Mutating a nanobody against a bacterial PIN family toxin

The target is a putative PIN family toxin component of a bacterial toxin-antitoxin system, with this sequence: MLKVCLDTNVWLSGIAYSGPPAEVVTMAMGRKFQIVTSSFILDEMERNLVTKFGVHFKKAKALRFRIAQIADVYDPKGTVRVIKDHFADNLVLETAWIGRARYLVTGDKQHLLPLKIFRHVKILSSAEFLAELGR

The starting nanobody, numbered sequentially rather than by an antibody scheme, is: QVQLVESGGGLVQAGGSLRLSCAASGSISSVNRMGWYRQAPGKQRELVATIFDDDIEIYADSVKGRFTISRDNAKNTVYLQMNSLKPEDTAVYYCRHLRLRGPYAAYYWGQGTQVTVSS

In silico complex, binder last:
């Protein structure tokens, strides 16, 4: 099964808004690919759902739990240091790499998308990822 | 092919309530994103409320506290309970689903239902 890592911004946009991130997250929850993630990404998602989007904290925690049940969860050790002064982005890269994701899907146009590829992980926007799948 | 049919619109006085329904003709799969959008004359279509994964509800600021989205999976139906209606809520209300279709996700829109709130 195809392994895909979703950045926090893809989770948040896919849950809250429409467009390509929503399509990608819908496919993830429907198990159309294997989710590769980490406690770091899930913590950020849970926190931002509550603080930014006003989701009740019990519902945000329940969603985090449901995602964790269907995902491969990895905990990066901080050994990836490709992006200067952006610890969180390096943790996302490391998560995708140690989880052997084929794709990292992100909306980060400043740090992650410009890399294009990290080792064997192809870094794509949600729209690019859907196009890669023939959408 | 999935078809969405909205109902429950109509004329109501300010301060009143309406309940919109959106019935899906096809089976609702296990993971869906459902929502209500509205379009007033001369304005762009805007989000009113969405429900993600059965219980994550997100509302536009203009309707928070007045509107409630819900779903009944057994009836393949999503609802919008609209309380304390204002003339500013006058619009055509559209149901939208984002559902799996084979290996991908696809958007489905209803034809809309008119809501008119008089003073």
């Amino acid at each position: 099964m195809l392994k895909v890592c979703l950045d926090t911004n893809v989770w948040l946009s896919g849950i809250a808004y429409s467009g390509p991130p929503a399509e990608v997250v819908t496919m993830a929850m429907g198990r159309k690919f294997q989710i590769v993630t980490s406690s770091f990404i899930l913590d950020e998602m849970e926190r931002n759902l509550v603080t930014k989007f006003g989701v009740h904290f019990k519902k945000a925690k329940a969603l985090r739990f449901r995602i964790a049940q269907i995902a491969d969860v990895y905990d990066p050790k901080g050994t990836v240091r490709v992006i200067k002064d952006h610890f969180a982005d390096n943790l996302v890269l490391e998560t995708a790499w140690i989880g052997r994701a084929r794709y990292l899907v992100t909306g980060d146009k400043q740090h992650l998308l410009p890399l294009k590829i990290f080792r064997h992980v192809k870094i794509l926007s949600s729209a690019e990822f859907l196009a890669e799948l023939g959408r | 092919q999935v078809q969405l049919v909205e109902s429950g619109g109509g004329l109501v006085q300010a301060g009143g309530s309406l309940r919109l329904s959106c019935a899906a003709s096809g089976s609702i799969s296990s993971v869906n994103r459902m929502g209500w959008y509205r379009q007033a004359p001369g304005k762009q279509r805007e989000l009113v409320a969405t429900i993600f994964d059965d219980d994550i509800e997100i509302y536009a600021d203009s309707v928070k506290g007045r509107f409630t989205i819900s779903r009944d999976n057994a009836k393949n139906t999503v609802y919008l309970q609209m309380n304390s209606l204002k003339p500013e809520d006058t619009a055509v209300y559209y149901c939208r689903h984002l559902r799996l279709r084979g290996p991908y996700a696809a958007y489905y829109w209803g034809q809309g239902t008119q809501v008119t709130v008089s003073s």

All structures and outcomes here are computed predictions, untested by experiment.

Is the starting binder improved by R33→S and G102→A? In CDR1, R33 hydrogen-bonds to the target backbone at G14, I15 and Y17, while G102 in CDR3 grazes target K32.

It appears not; predicted binding worsens sharply, and the binder cannot be placed reliably. Giving up arginine's bonds with nothing in return may be the cost, though alanine could also strain CDR3.

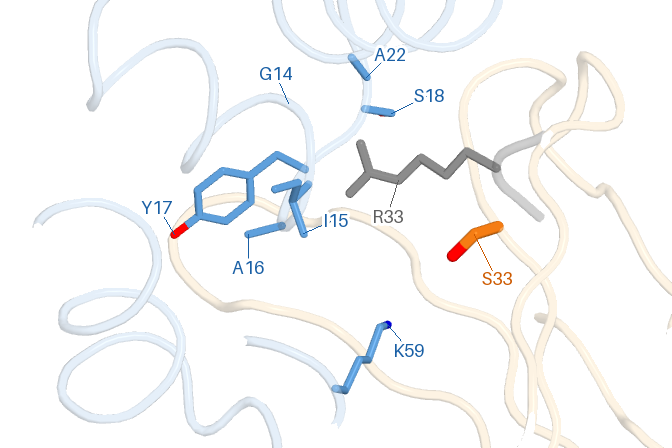
R33→S beside target G14, I15 and Y17, with the old side chain gray, the new one orange and target residues blue. These views use one predicted model apiece and draw its polar contacts as dashes; a bond that most other predictions lack is treated as absent in the text.

Do L100→E and Y107→L favour binding or disfavour it? In CDR3, L100 rests against target T26, M27 and K32, and Y107 touches target E23 and hydrogen-bonds to the G19 backbone.

They strongly disfavour predicted binding. E100 forms a salt bridge with target K32, but L107 loses its contacts and binder L98 leaves target T26. One charge pair seems a poor exchange for that much contact.

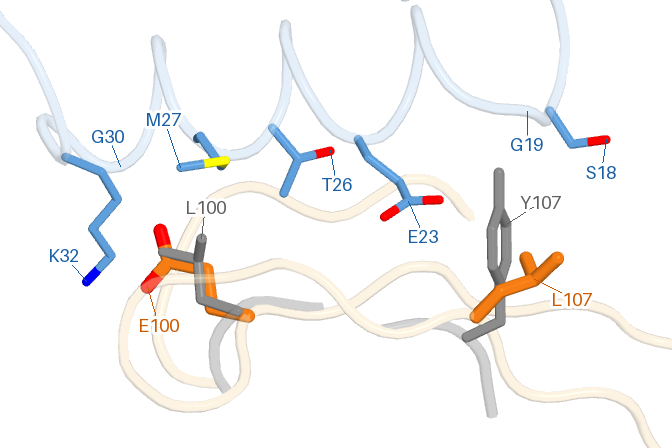
L100→E and Y107→L with target G19, E23, T26, M27 and K32.

Would dropping A105→E with Y107→R from the panel mean missing a better binder? A105 in CDR3 sits against target E23 and T26, and Y107 meets target G19 and E23.

No, predicted binding declines steeply. Neither new residue keeps a lasting contact, and binder L98 and L100 lose some of theirs. A long, acidic side chain probably fits badly in alanine's place beside target E23.

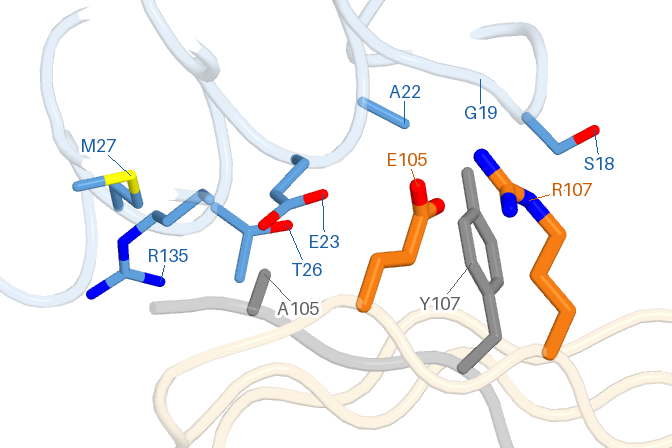
A105→E and Y107→R with target G19, E23 and T26.

Can you tell me whether I56→L and Y104→L improve or worsen binding? I56 in CDR2 lies against target V55, K59 and L63. Y104 in CDR3 touches target L133 and R135 and hydrogen-bonds to the L133 backbone.

They greatly worsen it in the prediction, leaving the binding position uncertain. Leucine cannot make tyrosine's side-chain hydrogen bond and branches differently from isoleucine, so either mutation could be responsible.

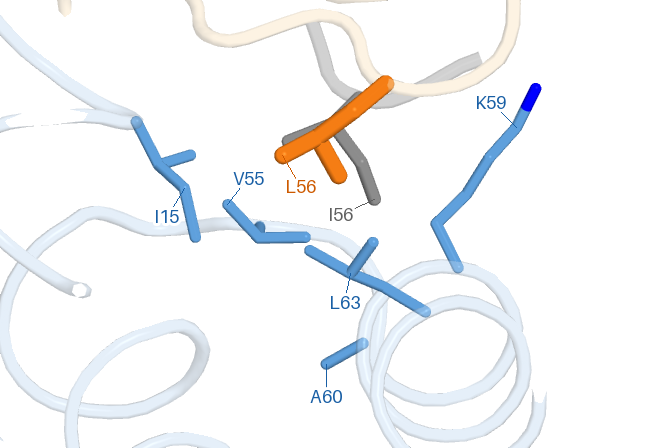
I56→L among target V55, K59 and L63.

Would R33→Q and Y107→D likely compromise the binder's hold? Both parent residues hydrogen-bond to the target backbone, R33 at G14, I15 and Y17, and Y107 at G19.

Yes, the predicted hold is far weaker, and no dependable complex emerges. Both replacements are polar but shorter, and may fall short of the original partners.

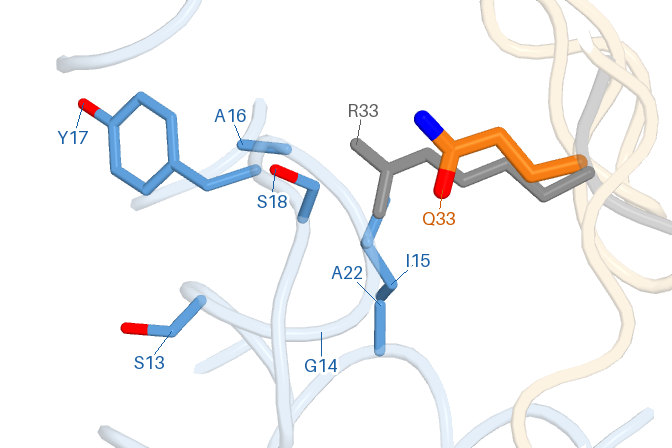
R33→Q near target G14, I15 and Y17, with the variant laid onto the parent's pose.

Could you check whether L98→W and Y104→D give the target a stronger partner than the parent? L98 in CDR3 meets a target helix at A22, E23 and T26, while Y104 contacts target L133 and R135.

No, a far weaker one is predicted, with no trustworthy placement. Tryptophan may be too bulky against the helix, and aspartate lacks tyrosine's broad contact surface.

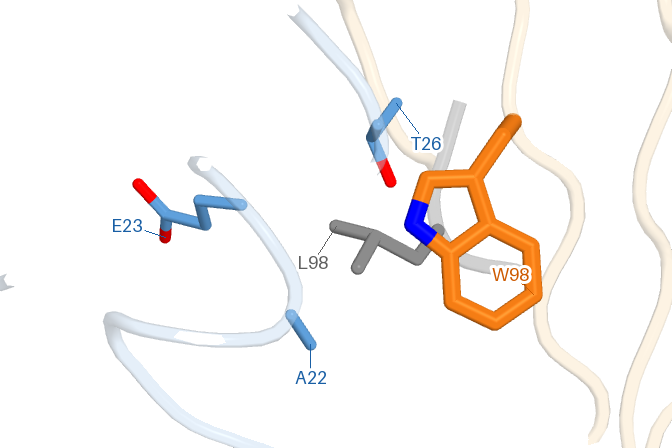
L98→W beside target A22, E23 and T26.

Is the binder improved by D55→W and Y104→D? D55 in CDR2 forms a salt bridge with target R66, and Y104 leans on target L133 and R135.

It appears not; computed binding is much worse. W55 lies along target K59, A62 and L63 and makes a backbone hydrogen bond to K59. However, D104 holds nothing, and binder L98 and A105 leave target T26. Every replacement of Y104 accompanies a large drop, suggesting that it steadies CDR3, though no trial isolates it.

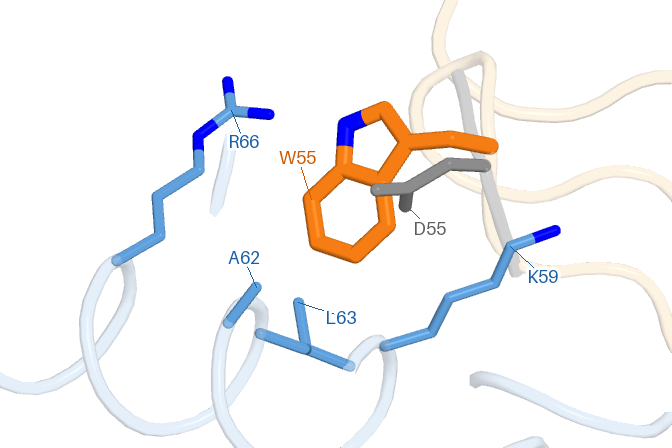
D55→W with target K59, A62, L63 and R66.

Do N32→I and R33→V in CDR1 favour binding or disfavour it? N32 has no lasting contact, whereas R33 bonds to the target backbone at G14, I15 and Y17.

They favour predicted binding, and this design becomes the parent. I32 settles against target T26 and M29, while V33 only brushes T26. Arginine is thus dispensable here, perhaps because new hydrophobic contact with methionine makes up for its bonds.

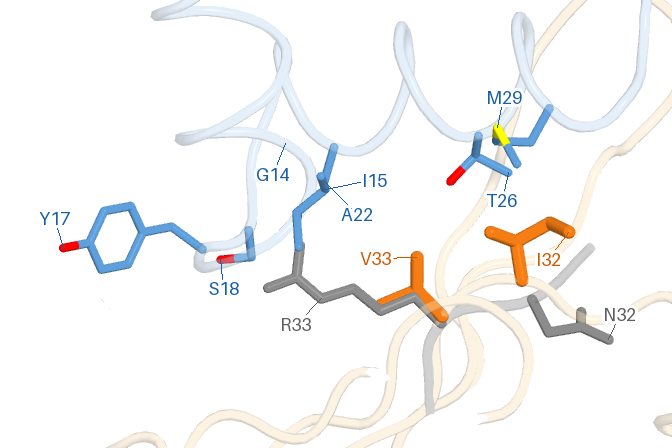
N32→I and R33→V with target I15, Y17, T26 and M29.

Would passing over D53→L with P103→R mean missing a better binder? D53 in CDR2 touches target L63 and forms a salt bridge with R66, and P103 in CDR3 skims target M27.

No, it is predicted to bind about the same, so the parent stays. L53 rests on target R66, and R103 hydrogen-bonds to the target's L133 backbone. These contacts may offset the salt bridges that binder positions 53 and 55 both lose.

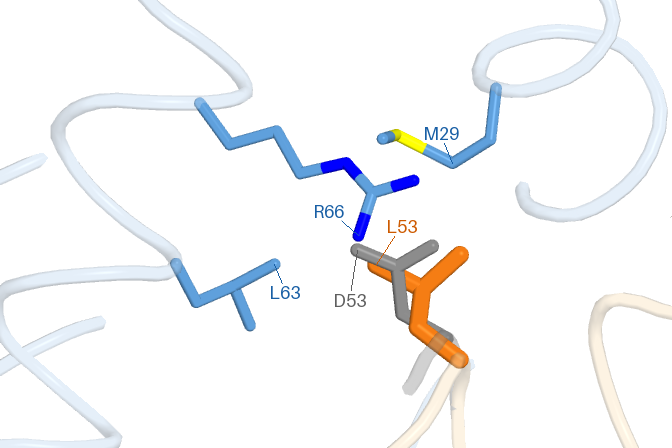
D53→L near target M29, L63 and R66.

Do L100→T and Y107→T improve or worsen binding? In this parent, L100 covers target T26, M27, G30 and K32, while Y107 touches target S18 and E23 and bonds to the G19 backbone.

They worsen predicted binding greatly, and the complex becomes uncertain. Threonine probably offers too little hydrophobic surface at 100, too little reach at 107, or both.

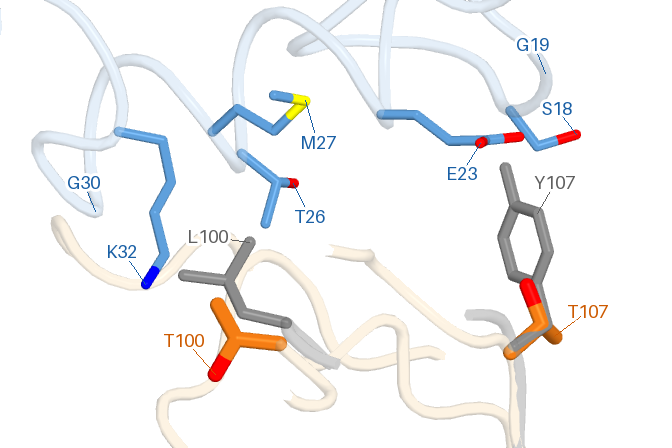
L100→T and Y107→T near target G19, E23, T26 and M27, with the variant laid onto the parent's pose.

Would I32→Y and D53→Q likely loosen the binder's hold? I32 sits against target T26 and M29, and D53 touches target L63 and pairs with R66.

Yes, the modelled hold is far weaker, with no settled placement. Since position 53 loses its charge without evident harm in the leucine trial, crowding by Y32 is the likelier cause, although that is not tested alone.

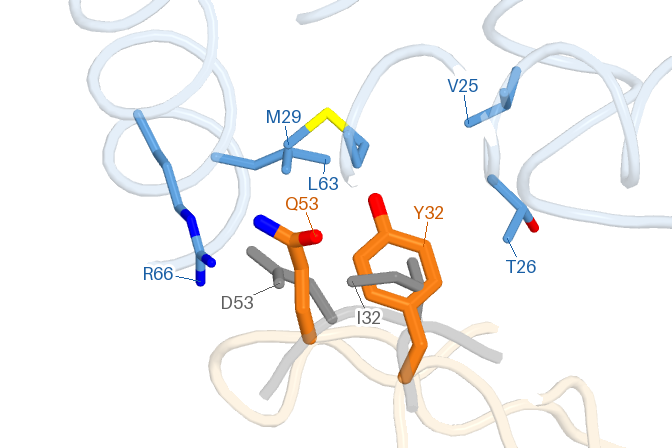
I32→Y and D53→Q with target T26, M29, L63 and R66.

Do L100→P and G102→M give the target a stronger partner? L100 spans target T26, M27, G30 and K32, while G102 makes only glancing contact with K32.

No, a much weaker one is expected, and its position on the target is unclear. Proline restricts the backbone and replacing glycine removes flexibility, so CDR3 may no longer adopt the shape it needs.

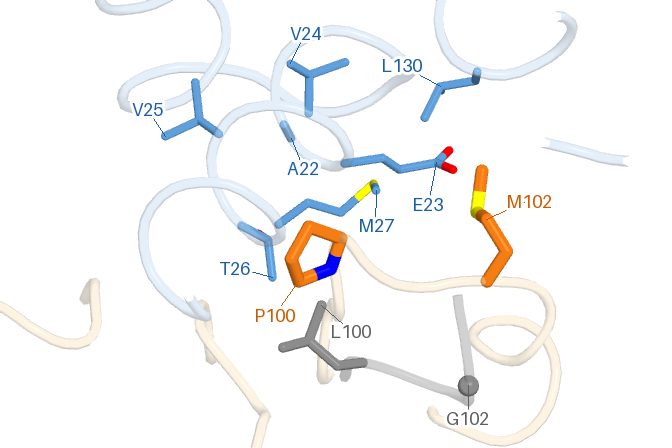
L100→P and G102→M near target E23, T26 and M27, with the variant laid onto the parent's pose.

Is the parent improved by D53→Y and D55→Q? Both aspartates form salt bridges with target R66, with D53 also touching target L63 and D55 touching K59.

It appears not; predicted binding worsens, though less severely than in the earlier declines. Y53 meets target M29 and R66, and Q55 touches A62 and hydrogen-bonds to R66. Binder I56 gains target I15, while binder I58 loses target V55. These neutral contacts may not repay the lost charge pairs.

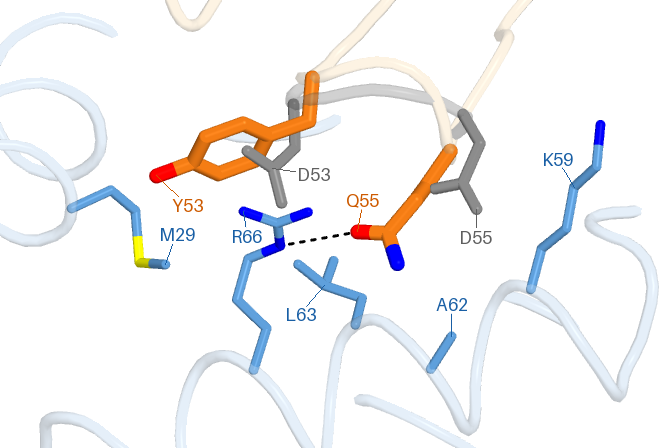
D53→Y and D55→Q with target M29, K59, A62 and R66.

Do I58→L and L98→F favour binding or disfavour it? I58 in CDR2 nestles among target I15, A16, F53 and V55, and L98 contacts target A22, E23 and T26.

They heavily disfavour predicted binding. The binder sits differently, with L58 on target Y17 and F98 on target I15 and L63. As with tryptophan, an aromatic ring at 98 may not fit the original arrangement, though L58 could contribute.

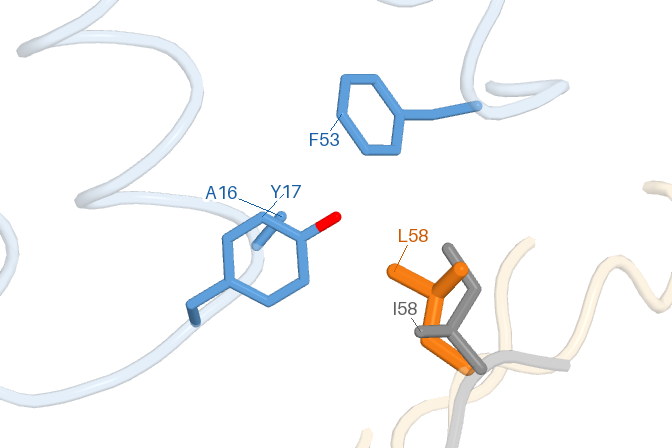
I58→L near target A16, Y17 and F53, with the parent laid onto the new pose.

Would leaving out L98→T with Y107→E mean missing a better binder? L98 touches target A22, E23 and T26, while Y107 touches target S18 and E23 and bonds to the G19 backbone.

Yes, it is predicted to bind better and becomes the parent. T98 keeps target E23 and T26, and E107 keeps S18 and the G19 bond. Binder Y37, in the framework, now touches target S18 and bonds to its backbone, and binder T50 bonds to the target's A16 backbone, although binder I58 leaves target I15. The smaller side chains may let this target stretch approach more closely, with glutamate preserving a bond that leucine and arginine lose.

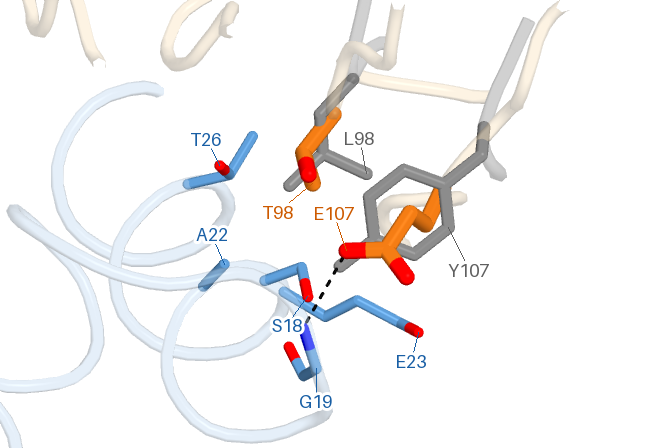
L98→T and Y107→E with target S18, G19, E23 and T26.

Can you tell me whether V33→S and D54→L improve or worsen binding? V33 lightly brushes target G14, I15 and T26, and D54 in CDR2 has no persistent contact.

They improve predicted binding, and both are kept. L54 lies against target A62, L63 and R66, while S33 just grazes T26. Binder D55 trades its R66 salt bridge for a backbone hydrogen bond to target K59, and binder I32 and F52 lose target T26 and M29 respectively. Leucine's new hydrophobic contact plausibly drives the gain, though it is not isolated. Serine at 33, part of a sharp decline in the first trial, is tolerated in this setting.

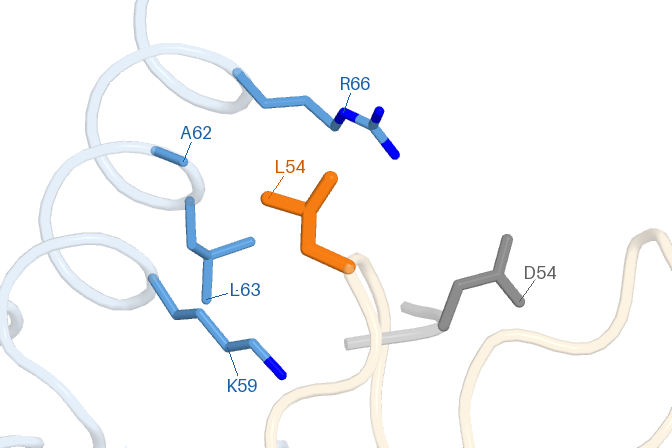
D54→L beside target A62, L63 and R66.

The best design carries N32→I, R33→S, D54→L, L98→T and Y107→E, and is predicted to bind far better than the start, with a confidently modelled interface. Its sequence is: QVQLVESGGGLVQAGGSLRLSCAASGSISSVISMGWYRQAPGKQRELVATIFDLDIEIYADSVKGRFTISRDNAKNTVYLQMNSLKPEDTAVYYCRHTRLRGPYAAEYWGQGTQVTVSS

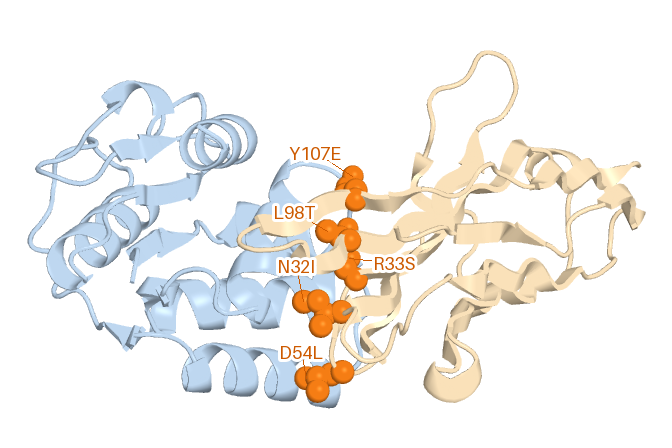
The whole final complex, with the target pale blue, the binder pale orange and side chains that differ from the start as orange spheres.

What does this target want from a binder?

The predictions favour aliphatic side chains on its helices: binder I32 on target M29, L54 on A62 and L63, I56 on V55, K59 and L63, I58 on A16, F53 and V55, and L100 on T26, G30 and K32. They also favour retaining the aromatic binder residues F52, against target I15, V25 and L63, and Y104, at target L133. Binder D53 supplies a salt bridge to target R66, though that charge appears negotiable.

Along target A16 to G19, the predictions favour hydrogen-bond partners, supplied by binder T50, Y37 and E107, despite E107 lying near the like-charged target E23. Small residues, binder T98 and A105, suit the surface at target E23 and T26, and binder position 33 can be small once I32 is present.

The predictions argue against aromatic bulk at binder positions 32 and 98, glutamate at 105, and replacing L100, G102 or Y104. Because every trial pairs two mutations, these preferences remain inferences about individual positions.